User: The target is the S1 motif domain of Acinetobacter baumannii polyribonucleotide nucleotidyltransferase.

Target sequence: GKIYDGKVIRIVEFGAFVNIMPGTDGLLHISQISNERIANVTDVLKEGQEVKVQVQDVDNRGRIKLTMK

Starting antibody Fv, numbered sequentially along each chain: VH: QVQLVQSGAEVKKPGASVKVSCKAFGYTDAYYTDHWVRQAPGQGLEWVGWIEEVEGYTKYAQKFQGRVTMTRDTSISTAYMELSRLRSDDTAVYYCARLLVDEGLRGLYVWGQGTMVTVSS VL: DIQMTQSPSSVSASVGDRVTIACRASQDISNYLNWYQQRPGKAPQLLIYAADTLESGVPSRFSGSGSGTDFTLTINSLQPEDFATYYCQQSYRSPYTFGGGTKLEIK

Co-folded model of the target and the binder:
Amino acid sequence: GKIYDGKVIRIVEFGAFVNIMPGTDGLLHISQISNERIANVTDVLKEGQEVKVQVQDVDNRGRIKLTMK
Amino acid sequence: QVQLVQSGAEVKKPGASVKVSCKAFGYTDAYYTDHWVRQAPGQGLEWVGWIEEVEGYTKYAQKFQGRVTMTRDTSISTAYMELSRLRSDDTAVYYCARLLVDEGLRGLYVWGQGTMVTVSS
Amino acid sequence: DIQMTQSPSSVSASVGDRVTIACRASQDISNYLNWYQQRPGKAPQLLIYAADTLESGVPSRFSGSGSGTDFTLTINSLQPEDFATYYCQQSYRSPYTFGGGTKLEIK
């Protein structure tokens, strides 16, 4: 439930890697950016952009999933 | 080390569909996409599309749009490519291959052995 | 779509020769350029990625160079096992298109 002030560090075709604290990155999947359909991540995000995100889930490999919704 | 093992050769008539499987053995810690690439006899490599492992999002080359469906079954570490309304020029070897997104510059670092799909009347 | 133009389409060379294969992208792809080797009857194998980085286990006689739109693969001191077809591929943006291939025949 906690909202982080994250920074977009890299954009890939299905999402963005976002740093939420020193040494900790998560994946913001394209489906989690907006309730509206997004054709390309680069239409709404750019590298270096600050975003507000929440941790949606941490998978069984410790990978952090983020959401903007 | 990851290995990709594909289903066996298929012979189909025009108008039919084919579904090729690609089972992964080994652990992949990084985020990845699984790609499908085909090669008609005596021809070059042609990219078909990819499926990502997080939510199953896909991208397809435009010429296959509407005829190809890529899916995953995470419980058995298997990706699938289904191609419908087959025609003779779909005759090709179909490869699956993996790209590690976290190592985004690395390209398709592991390939399956290929699945021959022959479409003939 | 990004077109990848590869030349020559075939080359014949002797063991010990130096061979250079060119690949040109229709737009700037930075260093998102991969090279694959495909031996007859086998799946392709990754040879070079990021334009100039050798994949693990690839002999040092292989090298890549270039960025932007113009890239080359060089094989120094050609060996009999280098008989194969070589493909470039961009991984900058979907569709991840391949060059048309270069068939290397050993005299």

Advisor: All structures and binding changes here are computed predictions, unconfirmed by measurement.

User: What happens with heavy Val54 to Ile and light Tyr32 to Phe?

Advisor: The modelled interaction gets weaker. The larger isoleucine keeps valine's contacts with target Leu27 and His29 and adds Lys65, while neither ring at light 32 steadily touches the target. These contacts don't explain the loss.

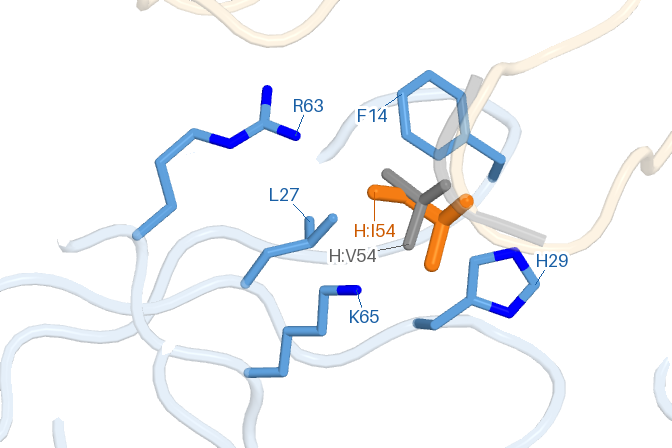
Heavy Val54 to Ile, old side chain gray and new orange, with target Leu27, His29 and Lys65 in blue. In every panel, a dashed line is a polar contact in that particular model; some don't hold up in repeat predictions, and the text doesn't count them.

User: And heavy Glu53 to Asp, light Ser94 to Val and light Tyr96 to Phe?

Advisor: This candidate is predicted to bind far worse and has no reliable pose. In the parent, heavy Glu53 forms salt bridges with target Arg61 and Arg63, and both light residues hydrogen-bond to target Glu13. Shortening the acid and removing the hydroxyls may undermine both sites.

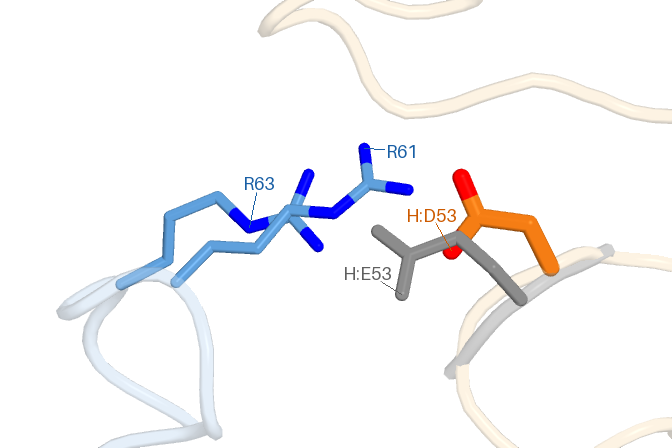
Heavy Glu53 to Asp beside target Arg61 and Arg63.

User: What about heavy Tyr31 to Phe with heavy Thr33 to Ala?

Advisor: The pair comes out ahead in the prediction and becomes the parent. Without its hydroxyl, the ring keeps target Leu27 and Arg63 and trades Phe17 for Ile64 and Lys65. Alanine touches target Phe14, as threonine does. Less polar side chains may suit this largely hydrophobic patch, though neither swap is isolated.

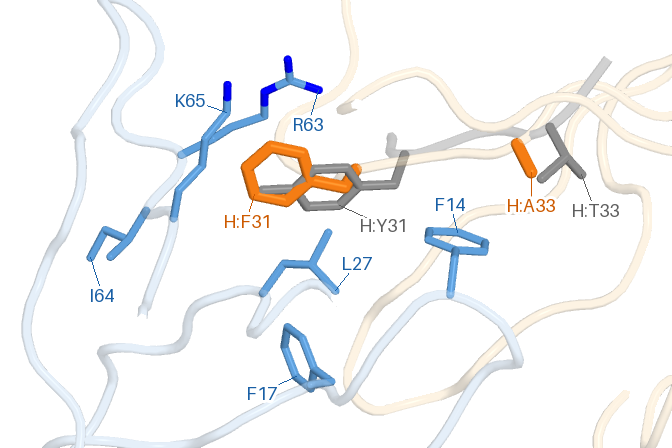
Heavy Tyr31 to Phe and Thr33 to Ala near target Phe14, Leu27 and Arg63.

User: Heavy Glu52 to Asp with light Tyr96 to Phe?

Advisor: Together they are predicted to destabilize the complex. Aspartate preserves the contacts with target Phe14 and His29. Phenylalanine cannot hydrogen-bond to target Glu13, which also loses bonds from heavy Trp50 and light Ser94, plausibly leaving its charge poorly satisfied.

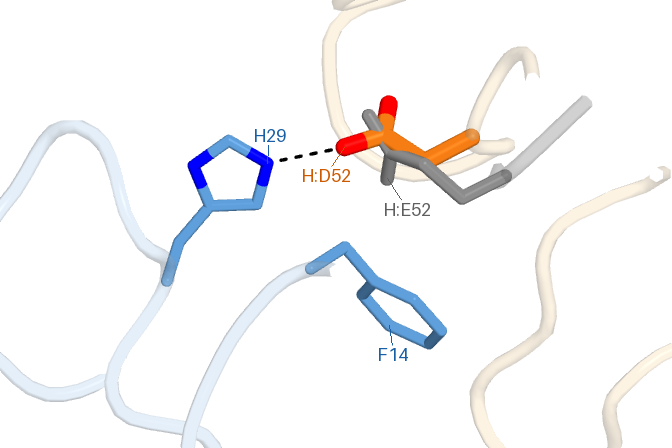
Heavy Glu52 to Asp beside target Phe14 and His29.

User: How do heavy Tyr27 to Trp and heavy Trp50 to Lys fare?

Advisor: They fall far behind in the prediction, with no dependable placement. In the parent, heavy Tyr27 rests on target Arg61, while heavy Trp50 covers target Phe14 and bonds to Glu13. Lysine could complement that acid, but probably cannot replace a broad aromatic face.

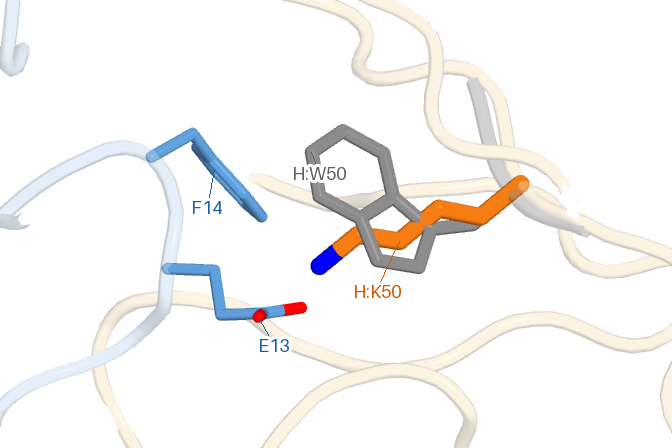
Heavy Trp50 to Lys, laid onto the parent's pose, near target Glu13 and Phe14.

User: And heavy Gly107 to Ile with light Ser94 to Val?

Advisor: The modelled interaction gets stronger, and both swaps carry forward. The pose shifts: light 94 gives up its bonds to target Glu13 for a backbone hydrogen bond with Asn40. Heavy 107, previously without steady contact, only grazes target Arg10 and Val12, while heavy Phe31 gains target Phe14 and Phe17. The benefit may come from this overall reseating.

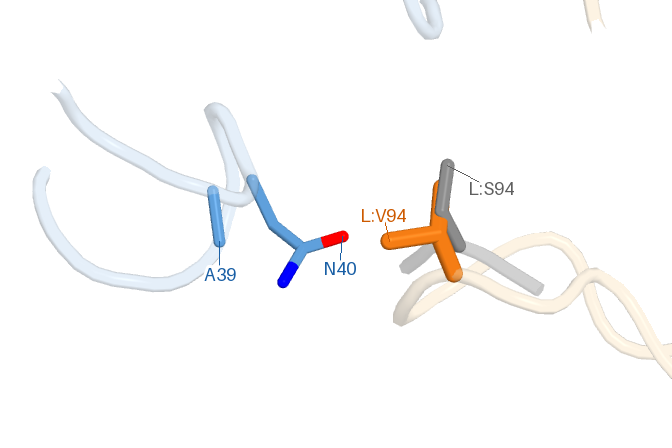
Light Ser94 to Val near target Ala39 and Asn40, with the old binder laid onto the new pose.

User: What about heavy Phe31 to Leu and light Arg93 to Glu?

Advisor: Predicted binding is far worse. Leucine loses the ring's contacts with target Phe17 and Lys65. Light Arg93's salt bridge to target Asp43 gives way to neighbouring negative charges, which likely repel.

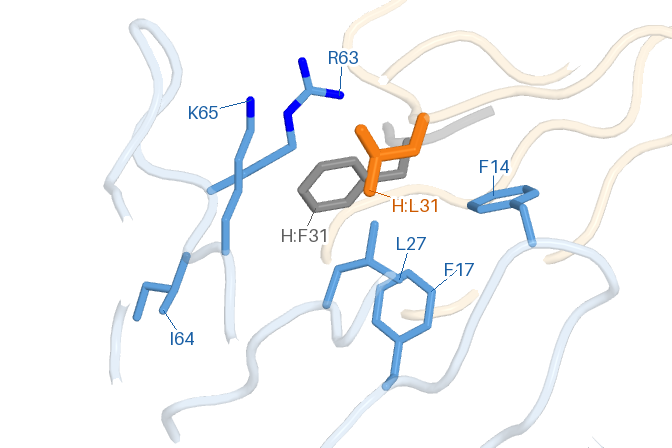
Heavy Phe31 to Leu among target Phe14, Phe17, Leu27 and Lys65.

User: Heavy Phe31 to Leu with heavy Leu105 to Val and light Tyr32 to Phe?

Advisor: This candidate comes out behind in the prediction. Heavy 31 again loses target Lys65. Heavy Leu105 lies against target Ile9, Arg10 and Phe17, with a backbone bond to Arg10, whereas the shorter valine only brushes Arg10. Light 32 keeps target Ile11 and Thr42 and adds Glu47, so lost heavy-chain packing seems the likelier cause.

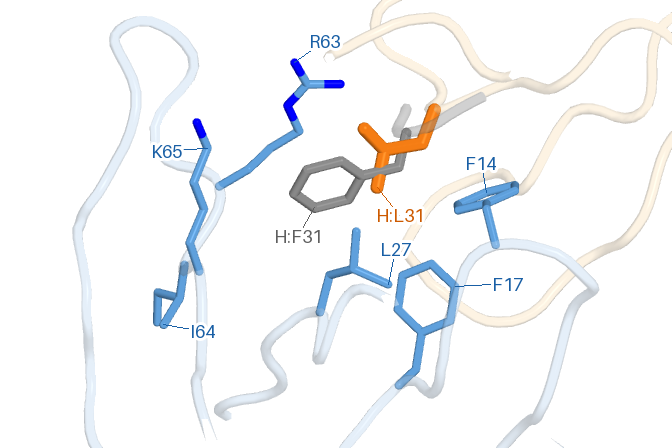
Heavy Phe31 to Leu near target Phe17, Arg63 and Lys65.

User: How about heavy Glu55 to Lys and light Tyr92 to Asp?

Advisor: The modelled interaction weakens. Lysine still touches target His29 and Ser31 but lacks glutamate's hydrogen bond to Ser31. Aspartate keeps the backbone bond to target Thr42 and replaces ring packing with another hydrogen bond, apparently too little compensation.

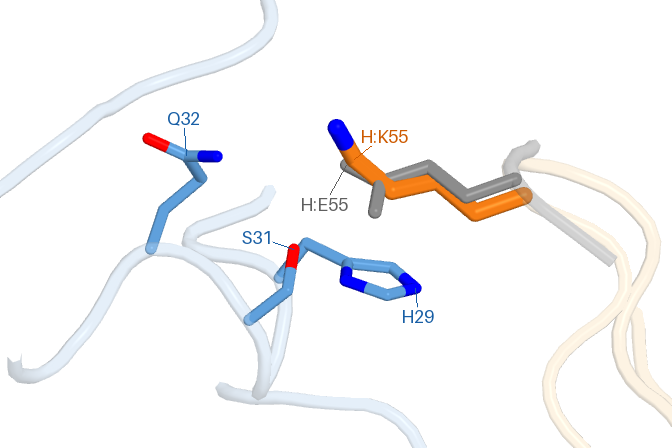
Heavy Glu55 to Lys beside target His29, Ser31 and Gln32.

User: And heavy Leu105 to His with light Tyr92 to Leu?

Advisor: They are predicted to destabilize the complex greatly, leaving its pose uncertain. Polar histidine may fit poorly where leucine meets target Ile9 and Phe17, and the tyrosine ring against target Thr42 disappears too.

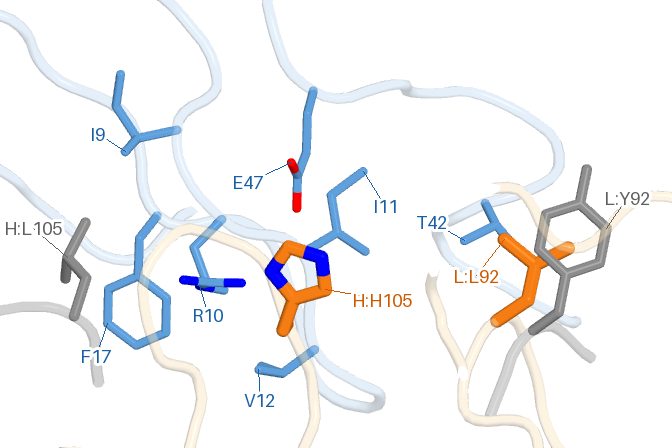
Heavy Leu105 to His and light Tyr92 to Leu, laid onto the parent's pose, near target Ile9, Phe17 and Thr42.

User: Heavy Asp29 to Glu with light Tyr92 to Pro?

Advisor: The pair is predicted to bind worse. Heavy 29 leaves target Arg61 and scarcely reaches Arg63. Proline touches target Val12, Glu13 and Thr42, but the backbone bond to Thr42 is gone. Heavy Val101 and Leu105 also lose packing, which may outweigh the gains.

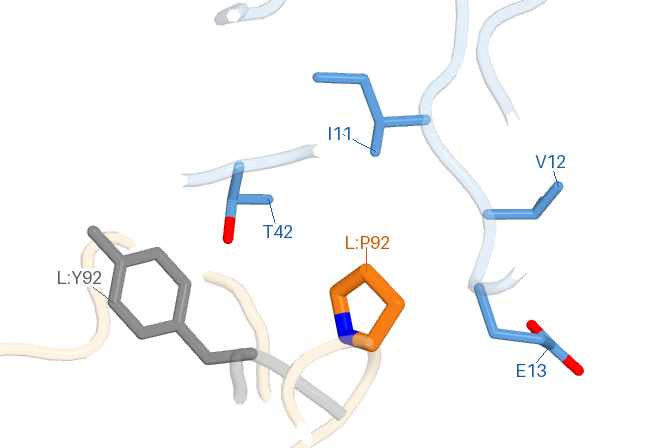
Light Tyr92 to Pro near target Val12, Glu13 and Thr42.

User: What about heavy Glu52 to Asp, heavy Val54 to Ile and heavy Leu108 to Glu?

Advisor: This set is predicted to stabilize the complex and becomes the parent. Where valine makes only glancing contact, isoleucine settles against target Phe14, Leu27 and His29. Aspartate keeps the bond to target His29, heavy 108 has no steady contact either way, and heavy Lys59 gains a bond to target Ala39's backbone. The swaps at heavy 52 and 54 also appear in earlier losing candidates, so their value may depend on the pose or accompanying swaps.

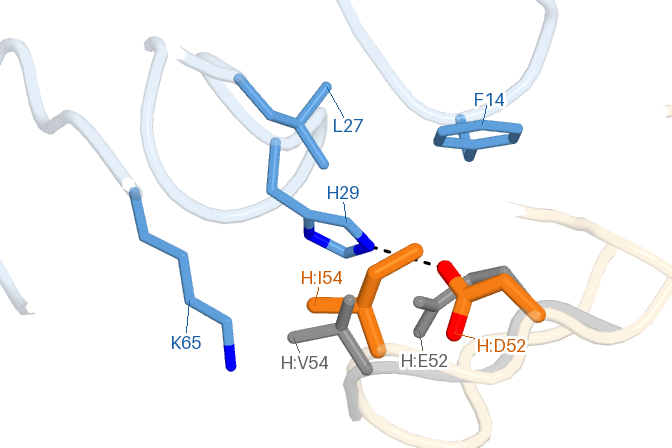
Heavy Val54 to Ile and Glu52 to Asp near target Phe14, Leu27 and His29.

User: And heavy Phe31 to Ile, heavy Tyr57 to Thr and light Tyr96 to Leu?

Advisor: The modelled interaction gets much weaker. Heavy 31 withdraws from target Phe14, Phe17 and Leu27. Heavy 57 loses its bond to target Arg37 and most packing along His29 to Ser31, and light 96 hardly reaches target Glu13. The smaller side chains apparently cannot fill the rings' space.

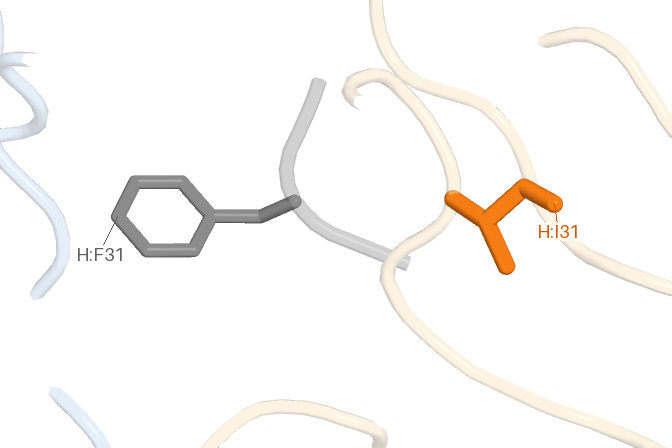
Heavy Phe31 to Ile, with the old binder laid onto the new pose.

User: Heavy His35 to Tyr, heavy Ile54 to Met and light Tyr32 to Val?

Advisor: They come out behind in the prediction. Tyrosine preserves histidine's bond to target Glu13, but flexible methionine leaves target Phe14, Leu27 and His29 for Arg63 and Lys65. Valine loses target Ile11 and Thr42. Either packing loss could be responsible.

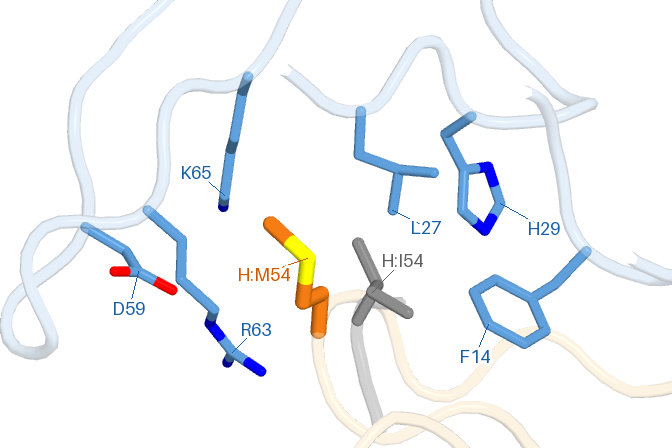
Heavy Ile54 to Met among target Phe14, Leu27, Arg63 and Lys65.

User: How do heavy Tyr32 to Ser and heavy Val101 to Trp fare?

Advisor: This candidate is predicted to bind worse. Heavy 32 only skims target Phe14 either way. Tryptophan keeps target Val12 and Phe17 and adds Arg10, but heavy Leu105 loses its packing and backbone bond to that arginine, suggesting crowding.

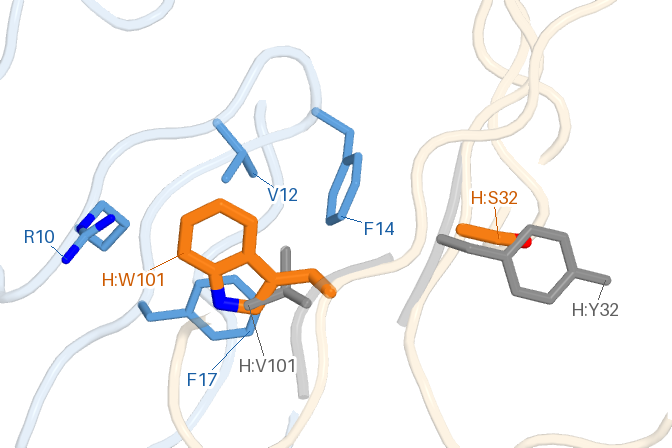
Heavy Val101 to Trp and Tyr32 to Ser near target Arg10, Val12, Phe14 and Phe17.

User: What about heavy Glu103 to Ser, light Ile29 to Val and light Glu55 to Gln?

Advisor: Predicted binding is about unchanged, so the parent stays. Before and after, heavy 103 only grazes target Asp25 and neither light position makes steady contact, which fits a neutral result.

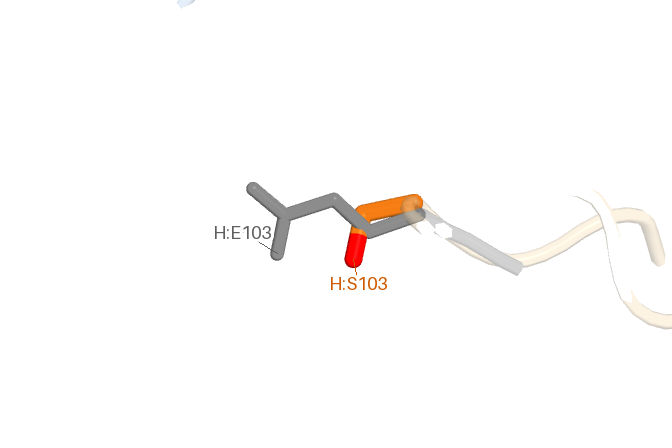
Heavy Glu103 to Ser in close-up.

User: Which design is best overall?

Advisor: It carries heavy Tyr31 to Phe, Thr33 to Ala, Glu52 to Asp, Val54 to Ile, Gly107 to Ile and Leu108 to Glu, plus light Ser94 to Val. It is predicted to bind far better than the start, with a confidently modelled interface.

Its sequence: VH: QVQLVQSGAEVKKPGASVKVSCKAFGYTDAFYADHWVRQAPGQGLEWVGWIDEIEGYTKYAQKFQGRVTMTRDTSISTAYMELSRLRSDDTAVYYCARLLVDEGLRIEYVWGQGTMVTVSS VL: DIQMTQSPSSVSASVGDRVTIACRASQDISNYLNWYQQRPGKAPQLLIYAADTLESGVPSRFSGSGSGTDFTLTINSLQPEDFATYYCQQSYRVPYTFGGGTKLEIK

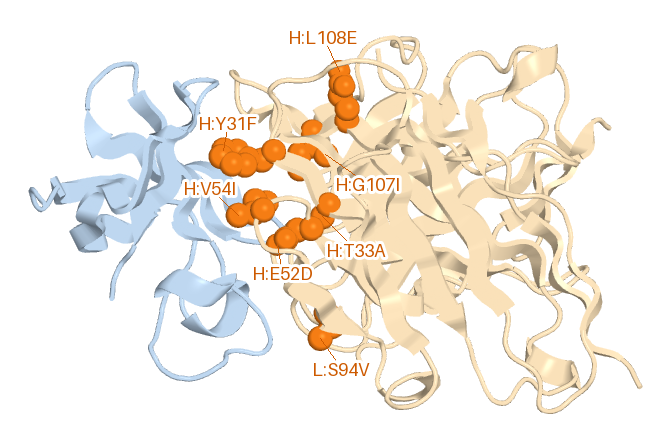
The final complex, target pale blue and binder pale orange, with changed side chains as orange spheres.

User: What does this target want from a binder?

Advisor: The predictions favor close hydrophobic cover of target Phe14, Phe17 and Leu27, using rings at heavy 31 and 50, a small residue at heavy 33, and aliphatic heavy Ile54, Val101 and Leu105.

Around that patch they favor matched polar partners: acids at heavy 52, 53 and 55 for target His29, Arg63 and Ser31 respectively, and light Arg93 for target Asp43. Tyrosines suit heavy 57, by target His29 and Arg37, light 32 and 92, by target Thr42, and light 96, by target Glu13.

They disfavor replacing interface rings with smaller side chains, adding bulk at heavy 101, shortening heavy 105 or making it polar, and placing an acid beside target Asp43. Because every candidate combines swaps, each single-position preference remains an inference.